# Designing a minibinder for catechol 2,3-dioxygenase

This site on Sphingomonas catechol 2,3-dioxygenase mixes nonpolar rings, charged side chains and exposed backbone. A binder must cover the greasy parts while replacing the water it strips from polar groups.

Target: MGVIKGIEHVGITVPGIEAAERFFQQAFGAKTLYALIEKGGKSQEGDEMCDKNGLEPGTRIIAMRMMRIADGANVELFEVEGGHGATADAPSHMGIHHFALYVDDLEEAAARFRDAGGTMREGPIELGGKEKGPGNRCWFGVAPWGMQVEFIHLPSPIALDDQASSGPRWLPG

Starting binder, 75 residues: SDEEDERTISRIEALLDLAEAYQRRPGWTNAKNLDRAEAALERLLAKLKDPEKRAEYERKVREAIEALEEIRRQQ

Structure prediction before any mutation:
Amino acid sequence: MGVIKGIEHVGITVPGIEAAERFFQQAFGAKTLYALIEKGGKSQEGDEMCDKNGLEPGTRIIAMRMMRIADGANVELFEVEGGHGATADAPSHMGIHHFALYVDDLEEAAARFRDAGGTMREGPIELGGKEKGPGNRCWFGVAPWGMQVEFIHLPSPIALDDQASSGPRWLPG
Amino acid sequence: SDEEDERTISRIEALLDLAEAYQRRPGWTNAKNLDRAEAALERLLAKLKDPEKRAEYERKVREAIEALEEIRRQQ
Repeated sequence: MGVIKGIEHVGITVPGIEAAERFFQQAFGAKTLYALIEKGGKSQEGDEMCDKNGLEPGTRIIAMRMMRIADGANVELFEVEGGHGATADAPSHMGIHHFALYVDDLEEAAARFRDAGGTMREGPIELGGKEKGPGNRCWFGVAPWGMQVEFIHLPSPIALDDQASSGPRWLPG
Repeated sequence: SDEEDERTISRIEALLDLAEAYQRRPGWTNAKNLDRAEAALERLLAKLKDPEKRAEYERKVREAIEALEEIRRQQ
């Protein structure tokens, strides 16, 4: 098999680490595993750090949290200072469009996301085409700082292309 | 119930922290995210059942929304 075993985590820059950590806990039941960088302690900075991490010169990483959602994957949250901070206005901006969480109950996941401060887009969406099947649905939401998330529930089988030899779409255990 | 209100308060507190984060770096947000934060604060405030808790958090939410509106005006 290949050397790559799967997605281990995604990194997410957030406007405030405390707010984002609480949002992940409240919306998704995420658990904080550890913090490598704490406010009030030593930040990560300097030209070598910025070069190795792809950060604009002068950027400082002032806080970091490693979190896990359910059985995985992990999520790494960063708060930074310096550089030219910006936020995406829409998923059409180049980069990560969203990430998705498989859920057992779409309406309950949406309710928890809203209660934590998230905004749900119009939906849920009945999946079509190769993803069509009784109960197969998704629903997009946006965290209070603009991060887009998809909730997806696939209780019914879906169609795969001729590359069925690639194996099934991943489903939780 | 008191447990529902405590959960709601915890959620409001997270959004108040977000509003403070935006105040530290006002150029690092945009109108859509300001709208989202304000709407979420108002929605959560409306969920508080206890009148004393609602009055306390009404002041805090109002102050946060005013700060976010000041950021909007400067953009």

All structures and binding effects here are computed estimates that experiments would have to confirm. Each variant is made from, and compared with, the running best, initially the starting binder. Substitutions are always in the binder.

## 1. L18→A and G27→Q

Q: L18, in the first helix, packs against target P15 and P144; loop residue G27 grazes target G85. Do these substitutions favour predicted complex formation?

A: They strongly disfavour it, and no reliable pose emerges. Alanine is probably too short to span the prolines, though glutamine may contribute.

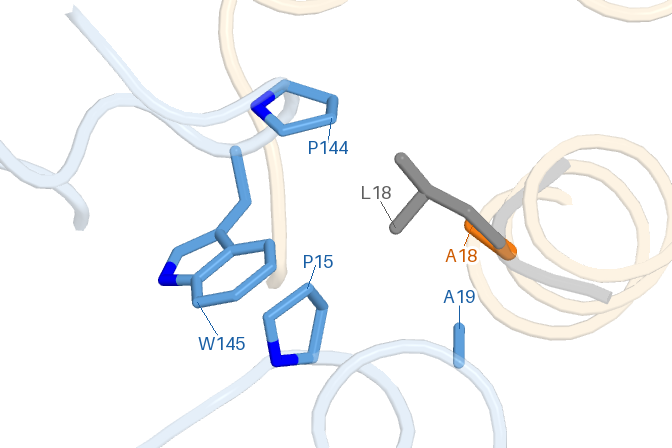
L18→A laid onto the earlier pose near target P15 and P144, with the old side chain gray, the new orange and target residues blue. These views use one predicted model apiece and draw its polar contacts as dashes; the discussion ignores those that don't recur across predictions.

## 2. L15→A and R24→N

Q: In the first helix, L15 touches target P144, and R24 pairs with target E79 near target K39. With only these differences, would predicted binding remain the same?

A: No, it would fall sharply. The model finds no convincing complex, perhaps because nonpolar packing and a salt bridge disappear together.

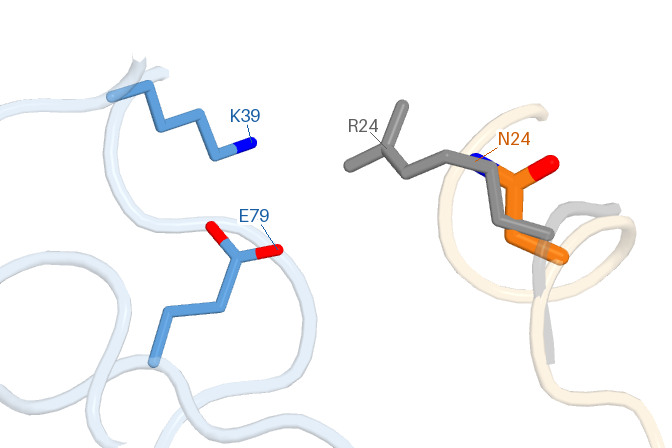
R24→N with target K39 and E79.

## 3. A21→P and R25→H

Q: Helical A21 brushes target P15 and G16. Loop residue R25 bonds to the target's P15 backbone, E79 and E81. Is this variant predicted to bind more tightly or loosely?

A: Far more loosely, with no dependable pose. Proline may distort the helix, and histidine lacks arginine's reach and steady charge.

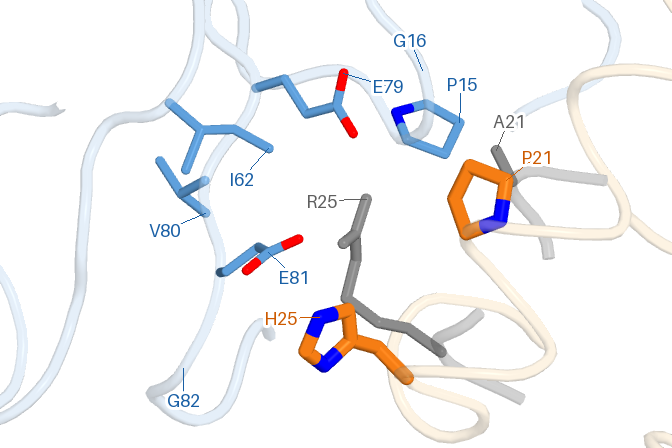
A21→P and R25→H near target P15, E79 and E81.

## 4. L15→N and R36→I

Q: L15 covers target P144; R36, in the second helix, rests on target V142 near like-charged R121. Briefly: these substitutions and predicted binding?

A: They greatly impair it. N15 hydrogen-bonds to the target's A116 backbone, and I36 packs against target V142 and P144. These gains apparently cannot repay what is lost, plausibly leucine's nonpolar cover.

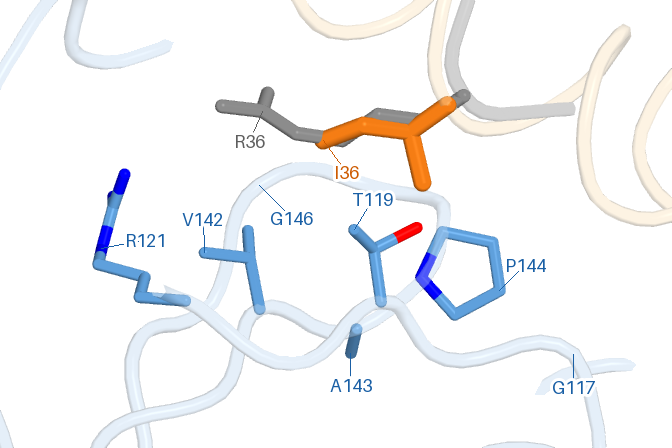
R36→I near target R121, V142 and P144.

## 5. R11→E and D17→S

Q: In the first helix, R11 lies against target Q26, D115 and A116; D17 touches target A19 and pairs with target R22. How does modelled recognition respond?

A: It suffers. E11 keeps only target Q26, and S17 forms no salt bridge. Both changes probably weaken the charge match, especially with an acid now near target D115.

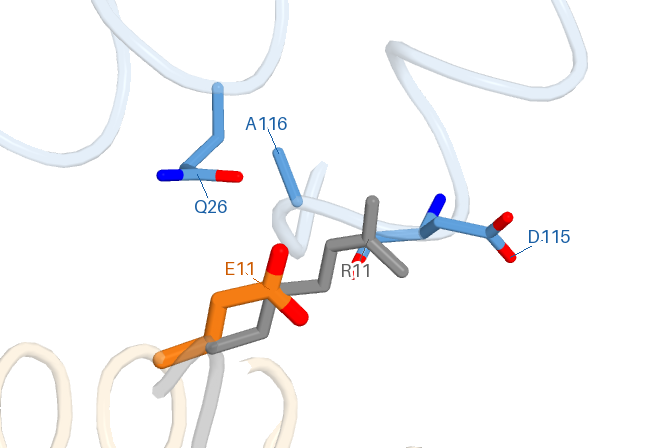
R11→E with target Q26, D115 and A116.

## 6. D17→K and L18→Q

Q: D17 pairs with target R22, while L18 spans target P15 and P144. What is the predicted effect on binding?

A: Strongly negative, leaving no credible pose. Lysine would face another positive charge, and glutamine would put a polar group against the prolines. Either could be responsible.

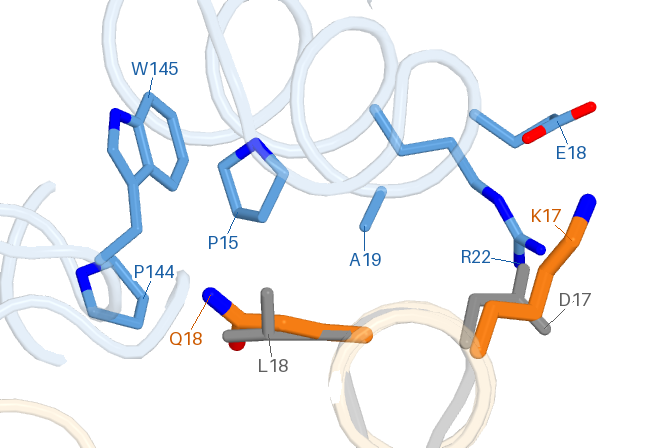
D17→K and L18→Q laid onto the earlier pose near target P15, R22 and P144.

## 7. W28→L and A37→V

Q: Loop residue W28 lies along target V80, E81, G82 and G85; A37, in the second helix, just reaches target P144. Is predicted complex formation favoured or disfavoured?

A: Favoured, and this becomes the running best. L28 packs against target P15, its backbone bonding to target T87, while V37 covers target P144. Better proline coverage may outweigh the loss of binder R24's salt bridge.

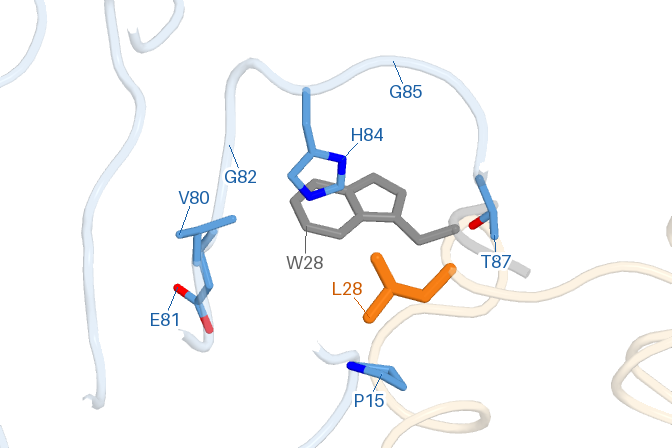
W28→L near target P15, V80 and T87.

## 8. G27→Q and R43→H

Q: G27 has no stable target contact; R43, in the second helix, hydrogen-bonds to the backbone of target R114 and G118. With only these differences, would predicted binding hold steady?

A: No, it would decrease. Q27 skims target G85, and H43 bonds to target D115 instead. The cost could lie in lost backbone bonds or in glycine's lost flexibility.

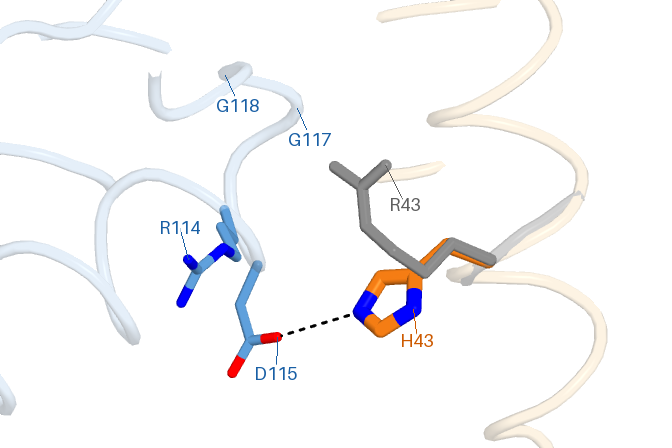
R43→H with target R114, D115 and G118.

## 9. T8→A and A14→T

Q: In the first helix, T8 has no lasting target contact and A14 touches target R22. Is the variant a tighter or looser binder in the model?

A: Tighter, so it is the new running best. T14 packs against target A19 and R22 and hydrogen-bonds to target R22 and Q26. Its methyl and hydroxyl seem suited to this mixed surface, although A8, still without contacts, could help the helix.

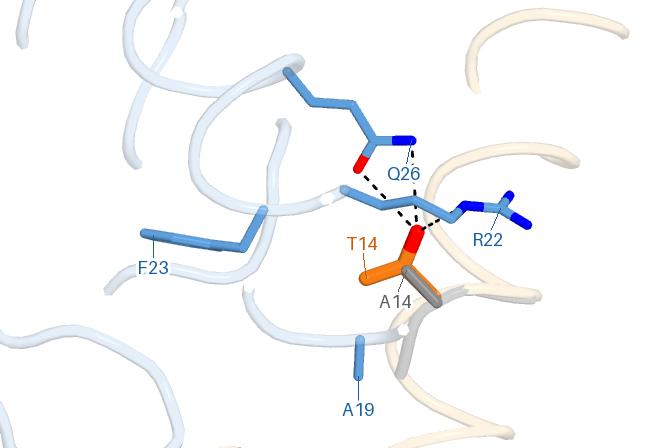
A14→T with target A19, R22 and Q26.

## 10. T14→A and N33→S

Q: T14 bonds to target R22 and Q26. N33, in the second helix, rests on target W145 and bonds to the backbone there and at G146. Briefly: the predicted effect?

A: Binding is badly impaired. A14 only packs against target R22, and S33 keeps just the bond to target W145. Thinning both polar networks likely explains the drop.

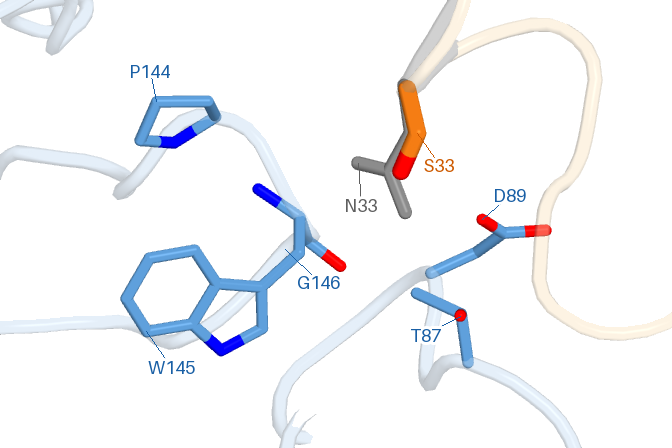
N33→S with target W145 and G146.

## 11. Y22→N and G27→S

Q: Y22, in the first helix, packs against target P15; G27 has no steady partner. Could you explain what happens to modelled recognition?

A: It worsens. N22 hardly reaches target P15, S27 grazes target G85, and binder L18 and R25 lose their P15 contacts. Removing the ring may unsettle this cluster, though glycine's replacement could also matter.

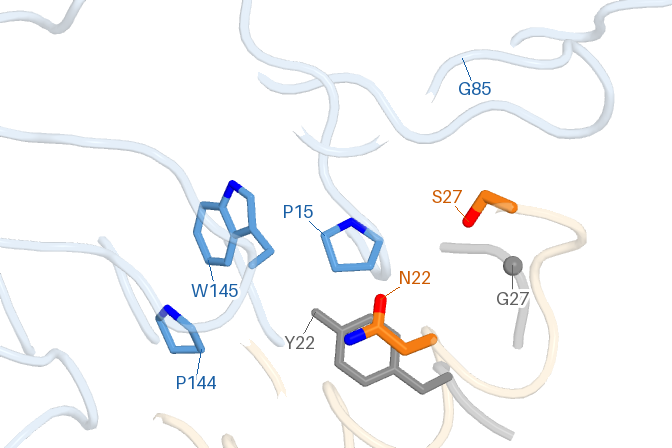
Y22→N and G27→S near target P15 and G85.

## 12. R11→K and A40→L

Q: R11 contacts target Q26, D115 and A116; A40, in the second helix, sits against target G117. What is the expected effect on binding?

A: Severely negative, with no trustworthy pose. Leucine may not fit where alanine sits so close, and lysine keeps the charge but lacks arginine's flat tip.

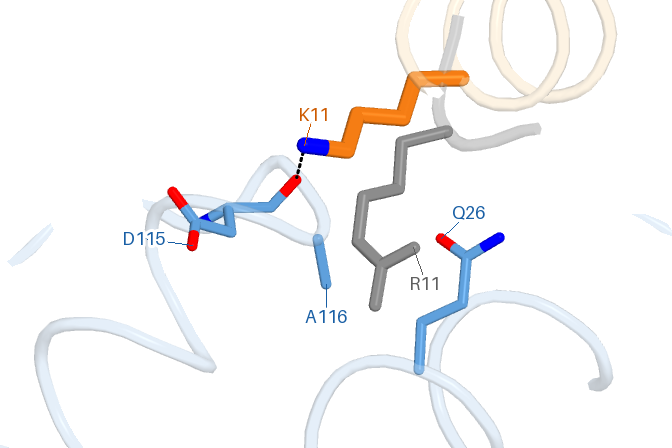
R11→K with target Q26, D115 and A116.

## 13. L28→Y and R43→Y

Q: L28 touches target P15 and T87; R43 packs on target R114 and bonds to the nearby backbone. Do these substitutions favour or disfavour predicted complex formation?

A: Neither; it is about the same, and the running best stays. Y28 keeps target P15 and bonds to the target's V80 backbone. Y43 keeps target R114 and bonds to D115. So arginine's backbone bonds look replaceable, unless opposing effects cancel.

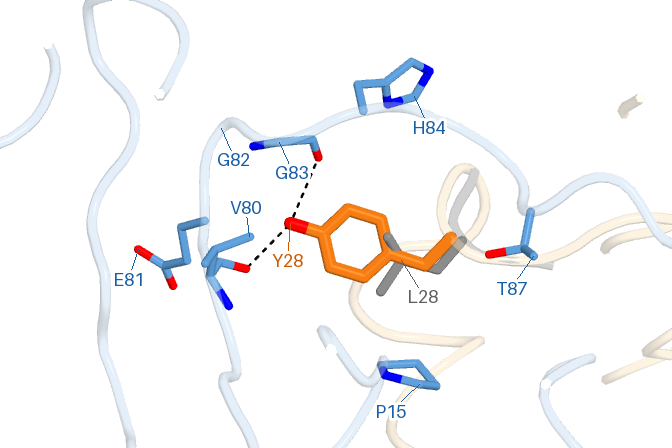
L28→Y near target P15 and V80.

## 14. N33→A and V37→A

Q: N33 bonds to the backbone of target W145 and G146; V37 covers target P144. With only these differences, would predicted binding be unchanged?

A: No, it would drop steeply. A33 only brushes target T87 and P144, and A37 loses steady contact. The starting binder also had A37, which casts suspicion on losing N33's amide.

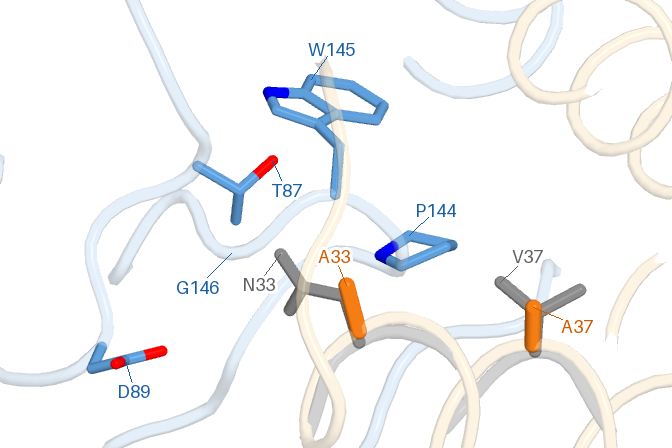
N33→A and V37→A near target P144, W145 and G146.

## 15. A21→V and Y22→F

Q: A21 lightly touches target P15 and G16; Y22 packs against target P15. Is predicted binding tighter or looser?

A: Tighter, making this the running best. V21 packs against target P15, and F22 reaches both P15 and target W145. Fuller nonpolar packing is the likely reason, with the credit undivided.

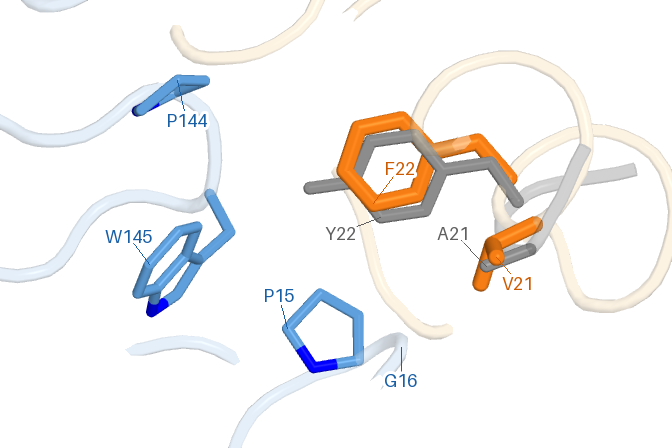
A21→V and Y22→F near target P15 and W145.

## What this target wants

Variant 15 is the overall best, carrying T8→A, A14→T, A21→V, Y22→F, W28→L and A37→V. Its modelled interface is confident, and its predicted binding is far better than the start's.

Final binder: SDEEDERAISRIETLLDLAEVFQRRPGLTNAKNLDRVEAALERLLAKLKDPEKRAEYERKVREAIEALEEIRRQQ

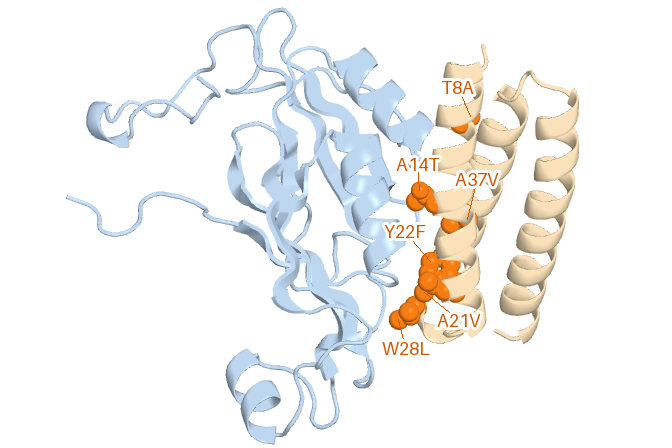
The final complex, target pale blue and binder pale orange, with changed side chains as orange spheres.

Because substitutions came in pairs, individual preferences are inferences. The predictions favour nonpolar cover over target P15, P144 and W145, supplied by binder L15, L18, V21, F22, L28 and V37.

Around this core, they favour binder T14's hydroxyl for target R22 and Q26, D17's acid for target R22, and N33's amide for the target backbone at W145 and G146. They also favour keeping binder arginines at 11 and 25, small A40 and flexible G27, while binder positions 28 and 43 accept tyrosine together.

They argue against shrinking the core side chains or making them polar, reversing charges at binder 11 or 17, and placing proline in the first helix.